User: An antibody Fv covers a patch of loops, strands and a little helix on head decoration protein. How does it sit there?

Target: MALFHTKVGLRGFHFEDFHLTFTLAAGIVAADAGKAVSLDTSAPNKVKLAGDGDTIVGRLATVEDRKVEGQLVGAVALKFANTLPIKAGQVVAVGDTVVGAGGGEVKKATAADPSKNFVGEIIGSEAVVVLI

Starting Fv: VH: EVQLEESGGGLVTPGGSLRLSCAASGYTISHYYMSWVRQTPEKRLEWVAFIRTVGGPASYPDTVKGRFTISRDDAKNTLYLQMSSLQSEDTAMYYCTRDDQPNFAYWGRGTTLTVSS VL: QAVVTQESALTTSPGETVTLTCRSSTGAVTDDNYANWVQEKPDHLFTGLIGATNYRFAGVPVRFSGSLIGGKAALTITGAQTEDEAIYFCALTYDDHWVFGGGTKLTVL

Backbone model:
Amino acid sequence: MALFHTKVGLRGFHFEDFHLTFTLAAGIVAADAGKAVSLDTSAPNKVKLAGDGDTIVGRLATVEDRKVEGQLVGAVALKFANTLPIKAGQVVAVGDTVVGAGGGEVKKATAADPSKNFVGEIIGSEAVVVLI
Amino acid sequence: EVQLEESGGGLVTPGGSLRLSCAASGYTISHYYMSWVRQTPEKRLEWVAFIRTVGGPASYPDTVKGRFTISRDDAKNTLYLQMSSLQSEDTAMYYCTRDDQPNFAYWGRGTTLTVSS
Amino acid sequence: QAVVTQESALTTSPGETVTLTCRSSTGAVTDDNYANWVQEKPDHLFTGLIGATNYRFAGVPVRFSGSLIGGKAALTITGAQTEDEAIYFCALTYDDHWVFGGGTKLTVL
Repeated sequence: MALFHTKVGLRGFHFEDFHLTFTLAAGIVAADAGKAVSLDTSAPNKVKLAGDGDTIVGRLATVEDRKVEGQLVGAVALKFANTLPIKAGQVVAVGDTVVGAGGGEVKKATAADPSKNFVGEIIGSEAVVVLI
Repeated sequence: EVQLEESGGGLVTPGGSLRLSCAASGYTISHYYMSWVRQTPEKRLEWVAFIRTVGGPASYPDTVKGRFTISRDDAKNTLYLQMSSLQSEDTAMYYCTRDDQPNFAYWGRGTTLTVSS
Repeated sequence: QAVVTQESALTTSPGETVTLTCRSSTGAVTDDNYANWVQEKPDHLFTGLIGATNYRFAGVPVRFSGSLIGGKAALTITGAQTEDEAIYFCALTYDDHWVFGGGTKLTVL
């Protein structure tokens, strides 16, 4: 069977994202889309921008301020192959596992991580992270 | 070949405004964090602005926060620094830098700003 | 607010090993300060050497190495060469803020 893609990395071929809607921690804005999120244990079904050392649960896709309900909500990709921003100053390589580094940025994990994500490609200051 | 070329420096009176540009060639800036760093006449290096590829506010030291705005135009492959309320202590050579993880990997040639009466 | 301090000048000879240091006013320098080393040569030629404490940028000679020694960031040049005569700046990261040291003038005689 021929390979579906012979190119290095995941560009030009995307895994189907699995999105769920979460309540978002206060302070998250639409410009934070594309950042890593972790569970916010202060309430059910809530995520925050991934903090330092946090296990990544997803990638923030959308931010919606539901002013009538007083809720901040967003779609989170739970399975994805897409870019996450690397913490400025950090070094990340293909094959590394990443964890949160604060503010929804990522860094190389120094220990085994429950997500078992891996970096498939480095593009500038971003890592293409695969979480399946 | 990666090249960064700053422009737009010049002589400005205190309180004035100026926009610096940094034209990048040999790569596309869209996936790269970038910074502005200045070297004062006393030869001190000072970081003055940082911009990410995705979301969130740019970062600035307190000395320029509220007066300087970093921006990027990925379609033009160009980084900008909009400066206002300029003061004599803003006199420096201004460099744009590219973050190749980690920071400050590539530097431009610089452009000179002089703030003087 | 943080002050980053470097030696103002050091002198070495070709073939010797020299270590430049970078101290933070806020305490010991750690890997979370992502220490960075930049070389300035004449006519304002700036080149990144080391980042993230010990990561050597592509194309940088292997004689340059970074480390943490005694609560300071350190740049070690093993077997210094005459072309290494330059000013060396360190930068330390404090969250999303960077502070440069005053620079060390290295003379190779």

Model: It lies over target Pro85 to Val92 and Ile123 to Glu126, also reaching Ala31, Lys35 and Glu105. Binder residues are marked HC (heavy chain) or LC (light chain), numbered sequentially along each chain; unmarked residues are the target's. All structures and binding effects here are computed, with none tested by experiment.

User: What does glycine in place of HC Pro102 do?

Model: Predicted affinity increases, and the glycine is carried forward. Proline's contact with Gly89 and Val91 disappears, as do hydrogen bonds from HC Asp99 to Ser125 and HC Asn103 to Gly89. These losses don't explain the gain, though a more flexible loop might.

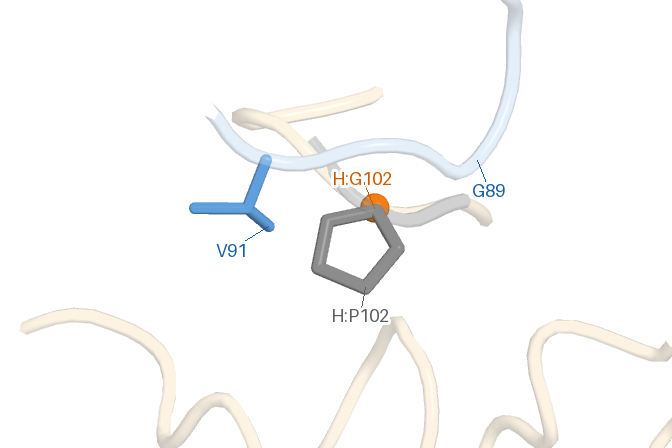
Glycine (orange) in place of HC Pro102 (gray), with target Gly89 and Val91 (blue). Only one of the repeated predictions is pictured each time, with dashes for its possible hydrogen bonds; the discussion ignores those that don't recur across predictions.

User: And tyrosine in place of HC His31, with glutamine in place of HC Gly102?

Model: This variant is far less likely to bind, by the model. The histidine touches Ile123 and hydrogen-bonds to Ser125 and Glu126, while the glycine has no stable partner. The variant cannot be placed reliably, so the cause is unclear.

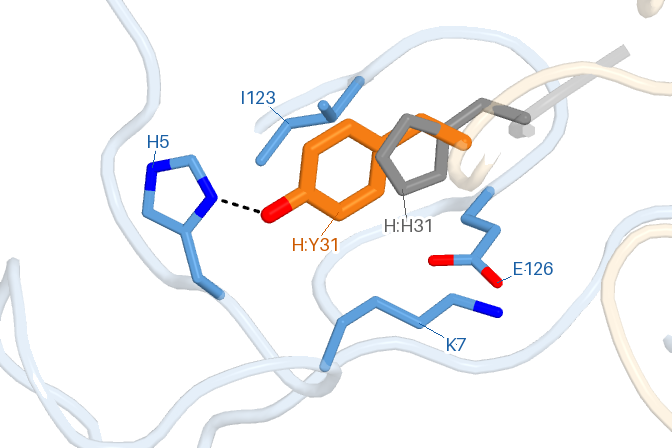
Tyrosine in place of HC His31, with target His5, Lys7, Ile123 and Glu126.

User: What about glycine in place of HC Asn103, plus arginine in place of LC Phe57?

Model: Together they are predicted to diminish binding. Asparagine's faint contact with Ala88 and Gly89 vanishes, and LC position 57 engages the target with neither side chain.

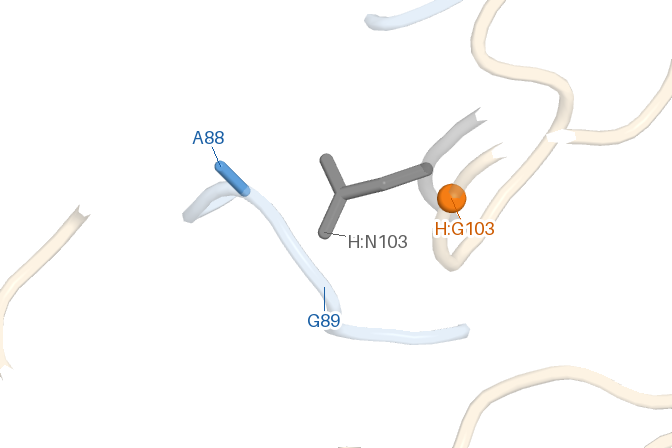
Glycine in place of HC Asn103, with target Ala88 and Gly89.

User: Alanine in place of HC Gly55, with histidine in place of HC Gln101?

Model: Predicted affinity decreases sharply. The glycine's backbone bonds to that of Ala31; the glutamine rests against Val91 and Ile122 and bonds to the Val92 backbone. No dependable arrangement emerges afterward, and either substitution could be responsible.

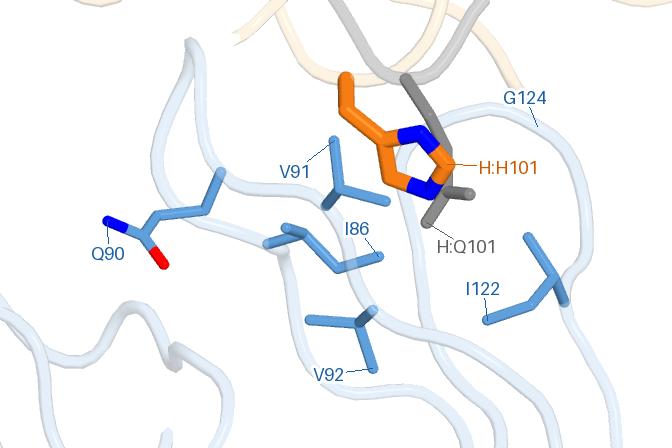
Histidine in place of HC Gln101, with target Val91, Val92 and Ile122.

User: How does asparagine in place of HC Arg52 fare?

Model: It is predicted to diminish binding greatly. Arginine lies against Glu105 and forms a salt bridge with it, whereas the shorter, neutral asparagine hardly reaches it. Both length and charge probably matter.

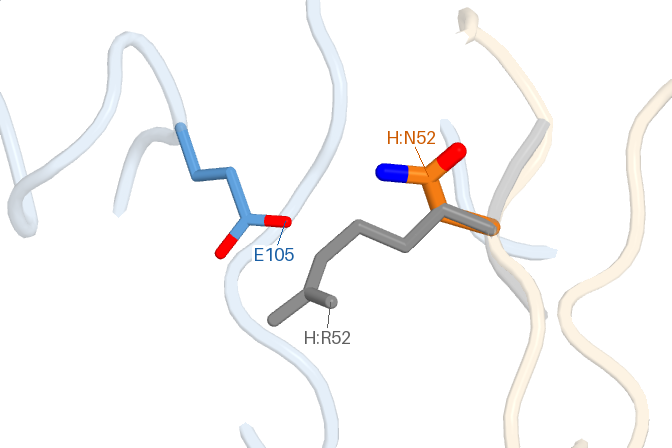
Asparagine in place of HC Arg52, with target Glu105.

User: And lysine in place of HC Thr53?

Model: Predicted affinity decreases. A salt bridge to Glu126 replaces threonine's hydrogen bond, and LC Ala52 meets Val91, but HC Tyr33 stops packing against Ile86 and HC Gly55 loses its bond to Ala31. The long lysine may displace its neighbors.

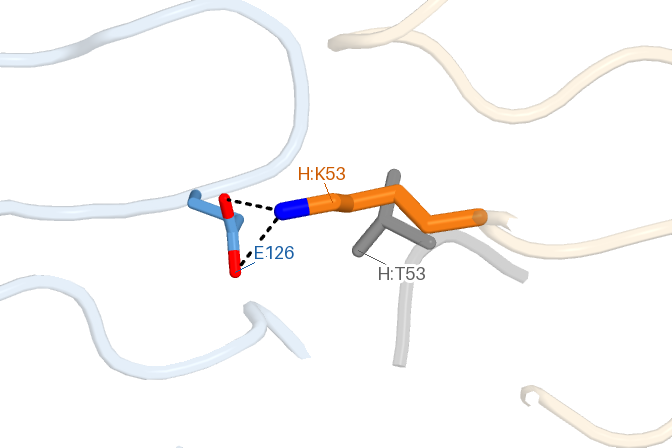
Lysine in place of HC Thr53, with target Glu126.

User: What about glycine in place of HC Asn103 alone?

Model: By the model, this variant is less likely to bind. Only a glancing contact with Ala88 and Gly89 goes, so asparagine may also help shape the loop.

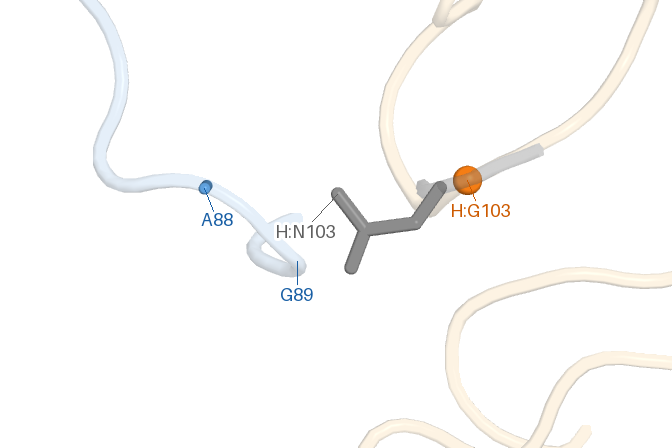
Glycine in place of HC Asn103, with target Ala88 and Gly89.

User: Histidine in place of HC Phe50, with tryptophan in place of LC Tyr34?

Model: The pair is predicted to diminish binding. Histidine keeps little of phenylalanine's contact with Ala88. Tryptophan spreads across Lys87 to Gln90 but gives up tyrosine's hydrogen bond to Gln90. Either loss could outweigh the wider coverage.

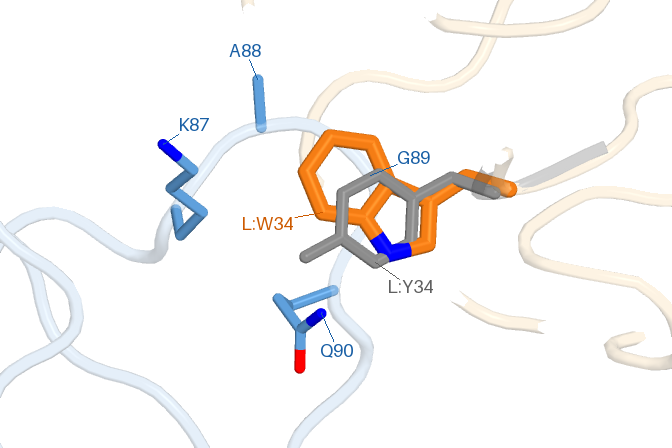
Tryptophan in place of LC Tyr34, with target Lys87 to Gln90.

User: And leucine in place of HC Phe50?

Model: Predicted affinity decreases steeply. Leucine only grazes Ala88, and HC His31 loses its bond to Glu126, although LC Ala52 gains contact with Val91. Reaching alanine's small methyl group seems to take a large ring.

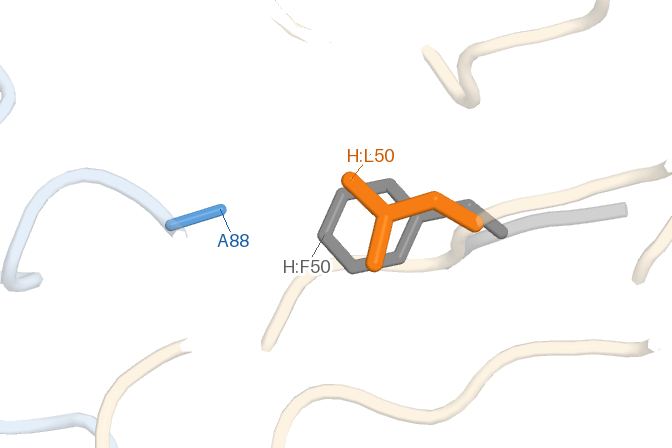
Leucine in place of HC Phe50, with target Ala88.

User: What about aspartate in place of HC Pro57?

Model: It is predicted to boost binding and joins the best design so far. Proline has no lasting target contact, while aspartate forms a salt bridge with Lys35. That added charge pairing plausibly explains the gain.

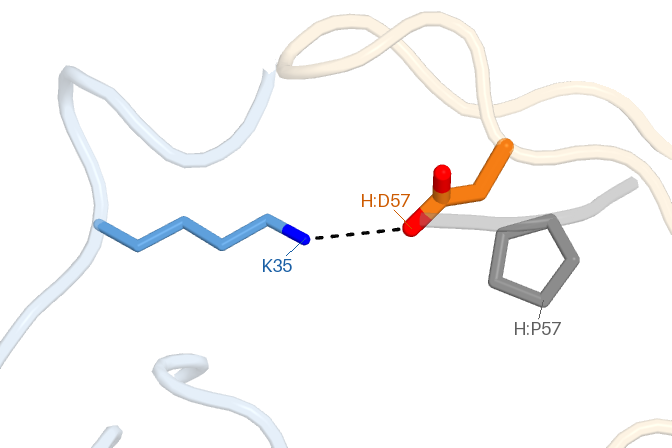
Aspartate in place of HC Pro57, with target Lys35.

User: Leucine in place of HC Tyr33, with glutamine in place of HC Asp99?

Model: The model makes this variant much less likely to bind. The tyrosine contacts Ile86, Ala88 and Ser125, hydrogen-bonding to Ile86 and Ser125; the aspartate merely brushes Ser125. The new contacts are uncertain because no reliable structure results.

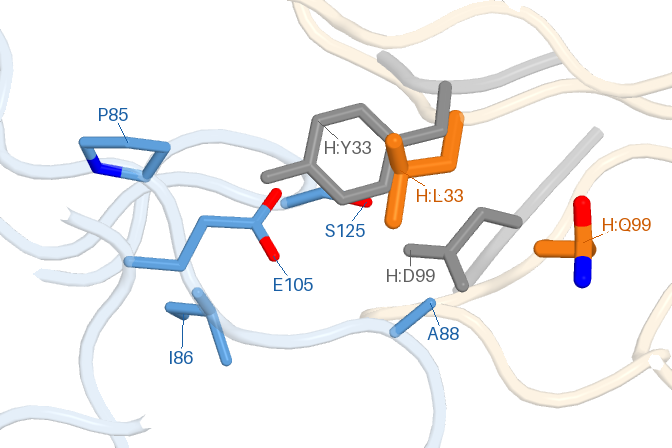
Leucine in place of HC Tyr33 and glutamine in place of HC Asp99, with target Ile86, Ala88 and Ser125.

User: Glutamate in place of HC Tyr33, with histidine in place of HC Asn103?

Model: Predicted affinity decreases greatly. A charge replaces the ring against Ile86 and Ala88, and a ring replaces the amide near Gly89. Either could fit poorly, but there is no trustworthy structure to judge from.

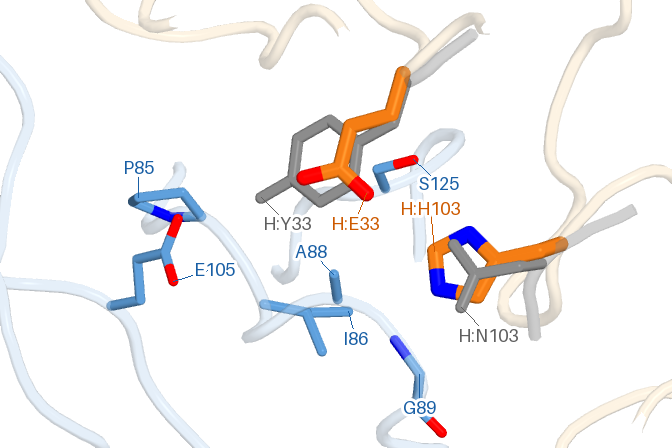
Glutamate in place of HC Tyr33 and histidine in place of HC Asn103, with target Ile86, Ala88 and Gly89.

User: How about asparagine in place of HC Thr53?

Model: That is predicted to diminish binding. Both residues hydrogen-bond to Glu126, but neighboring HC Val54 now loses contact with Pro85. As with lysine, this suggests that compact, branched threonine seats the loop better.

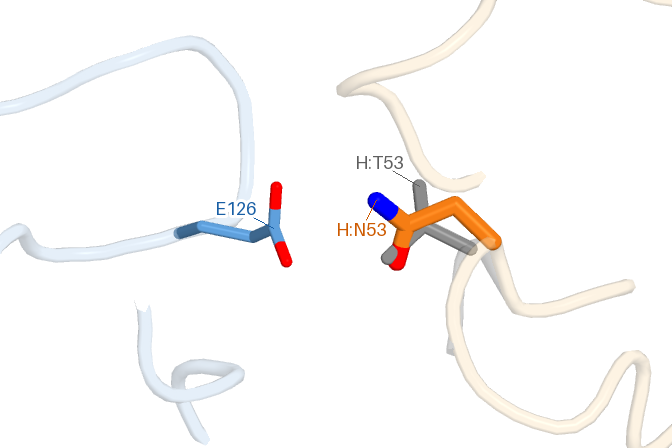
Asparagine in place of HC Thr53, with target Glu126.

User: And leucine in place of HC Tyr33 alone?

Model: It is far less likely to bind, by the model. Leucine keeps the Ala88 contact and its backbone bond to Ser125, but neither packs against Ile86 nor bonds to it. Packing also slips at Glu105 and Gly34 while growing at Glu126. Tyrosine's ring and hydroxyl probably anchor this region.

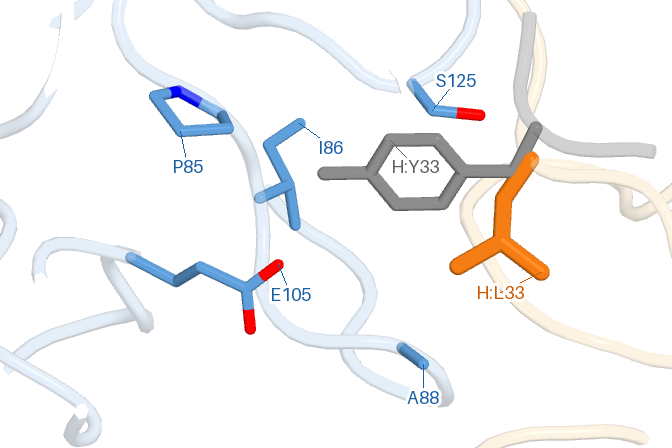
Leucine in place of HC Tyr33, with target Ile86, Ala88 and Ser125.

User: Tyrosine in place of HC Phe50, with threonine in place of HC Arg52?

Model: Predicted affinity decreases. Tyrosine preserves the Ala88 contact, but threonine forfeits the Glu105 salt bridge. HC Asp57 now sits near Glu105, where the negative charges may repel.

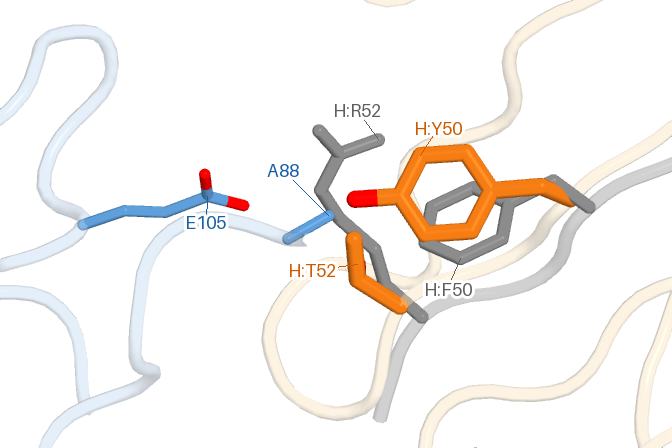
Tyrosine in place of HC Phe50 and threonine in place of HC Arg52, with target Ala88 and Glu105.

User: Tyrosine in place of HC Asp99, with glutamate in place of LC Asp31?

Model: This variant is more likely to bind, by the model, and both substitutions are kept. Where aspartate skims Ser125, tyrosine bonds to it through its own backbone, covers Ala88 and hydrogen-bonds to the Gly89 backbone. Packing is lost between HC Tyr33 and Ala88, HC Arg52 and Glu105, and LC Tyr34 and Gln90. LC position 31 has no stable contact either way, so tyrosine is the likelier contributor, though its effect is not isolated.

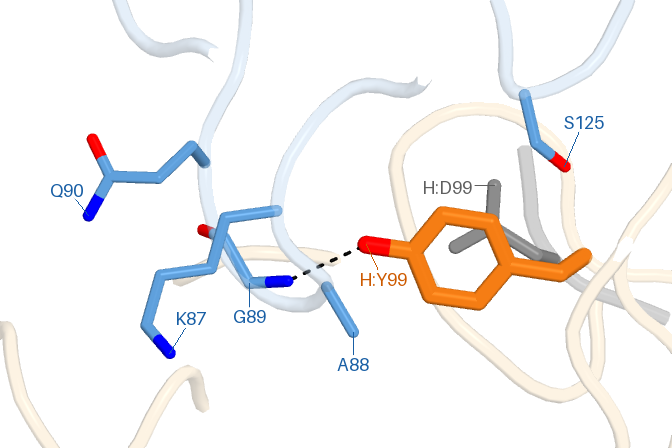
Tyrosine in place of HC Asp99, with target Ala88, Gly89 and Ser125.

User: Alanine in place of LC Glu31, with histidine in place of LC Tyr55?

Model: Predicted affinity is essentially unchanged, so neither is kept. Histidine rests on Val91 as tyrosine does, alanine stays unengaged like glutamate, and HC Tyr33 regains Ala88. Both positions appear tolerant.

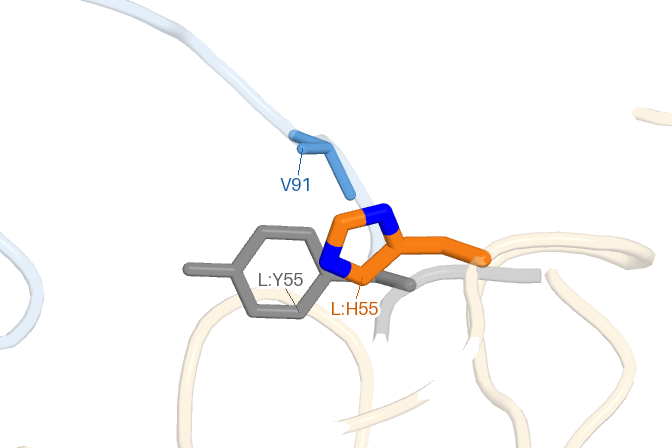
Histidine in place of LC Tyr55, with target Val91.

User: Which design is best overall?

Model: The one with HC Asp57, HC Tyr99, HC Gly102 and LC Glu31. Its interface is modeled with confidence, and its predicted affinity is far above the starting design's.

Sequence: VH: EVQLEESGGGLVTPGGSLRLSCAASGYTISHYYMSWVRQTPEKRLEWVAFIRTVGGDASYPDTVKGRFTISRDDAKNTLYLQMSSLQSEDTAMYYCTRYDQGNFAYWGRGTTLTVSS VL: QAVVTQESALTTSPGETVTLTCRSSTGAVTEDNYANWVQEKPDHLFTGLIGATNYRFAGVPVRFSGSLIGGKAALTITGAQTEDEAIYFCALTYDDHWVFGGGTKLTVL

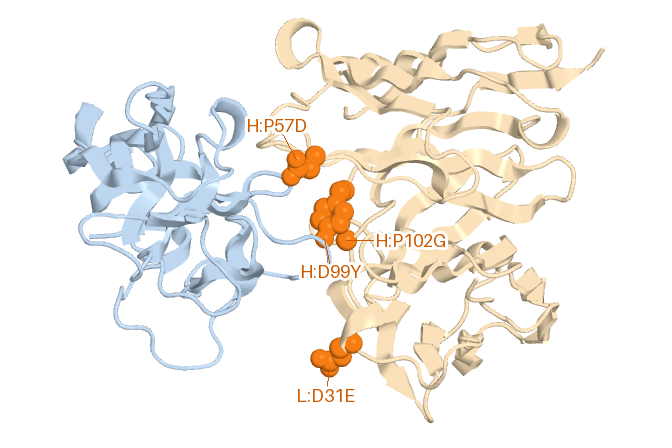
The final complex, with the target pale blue, the binder pale orange and substituted side chains as orange spheres.

User: What does this target want from a binder?

Model: The predictions favor large aromatic rings around target Ile86 to Gly89: HC Phe50 for packing, and HC Tyr33 and probably HC Tyr99 for packing plus bonds to the target backbone. They favor complementary charges, with HC Arg52 facing Glu105 and HC Asp57 facing Lys35, along with compact HC Thr53 at Glu126 and HC Gly102 beside HC Asn103. HC His31, HC Gly55 and HC Gln101 supply hydrogen bonds that look worth keeping, though the evidence comes from paired substitutions.

They disfavor leucine at HC 33 or 50, short neutral residues at HC 52, lysine or asparagine at HC 53, and glycine at HC 103.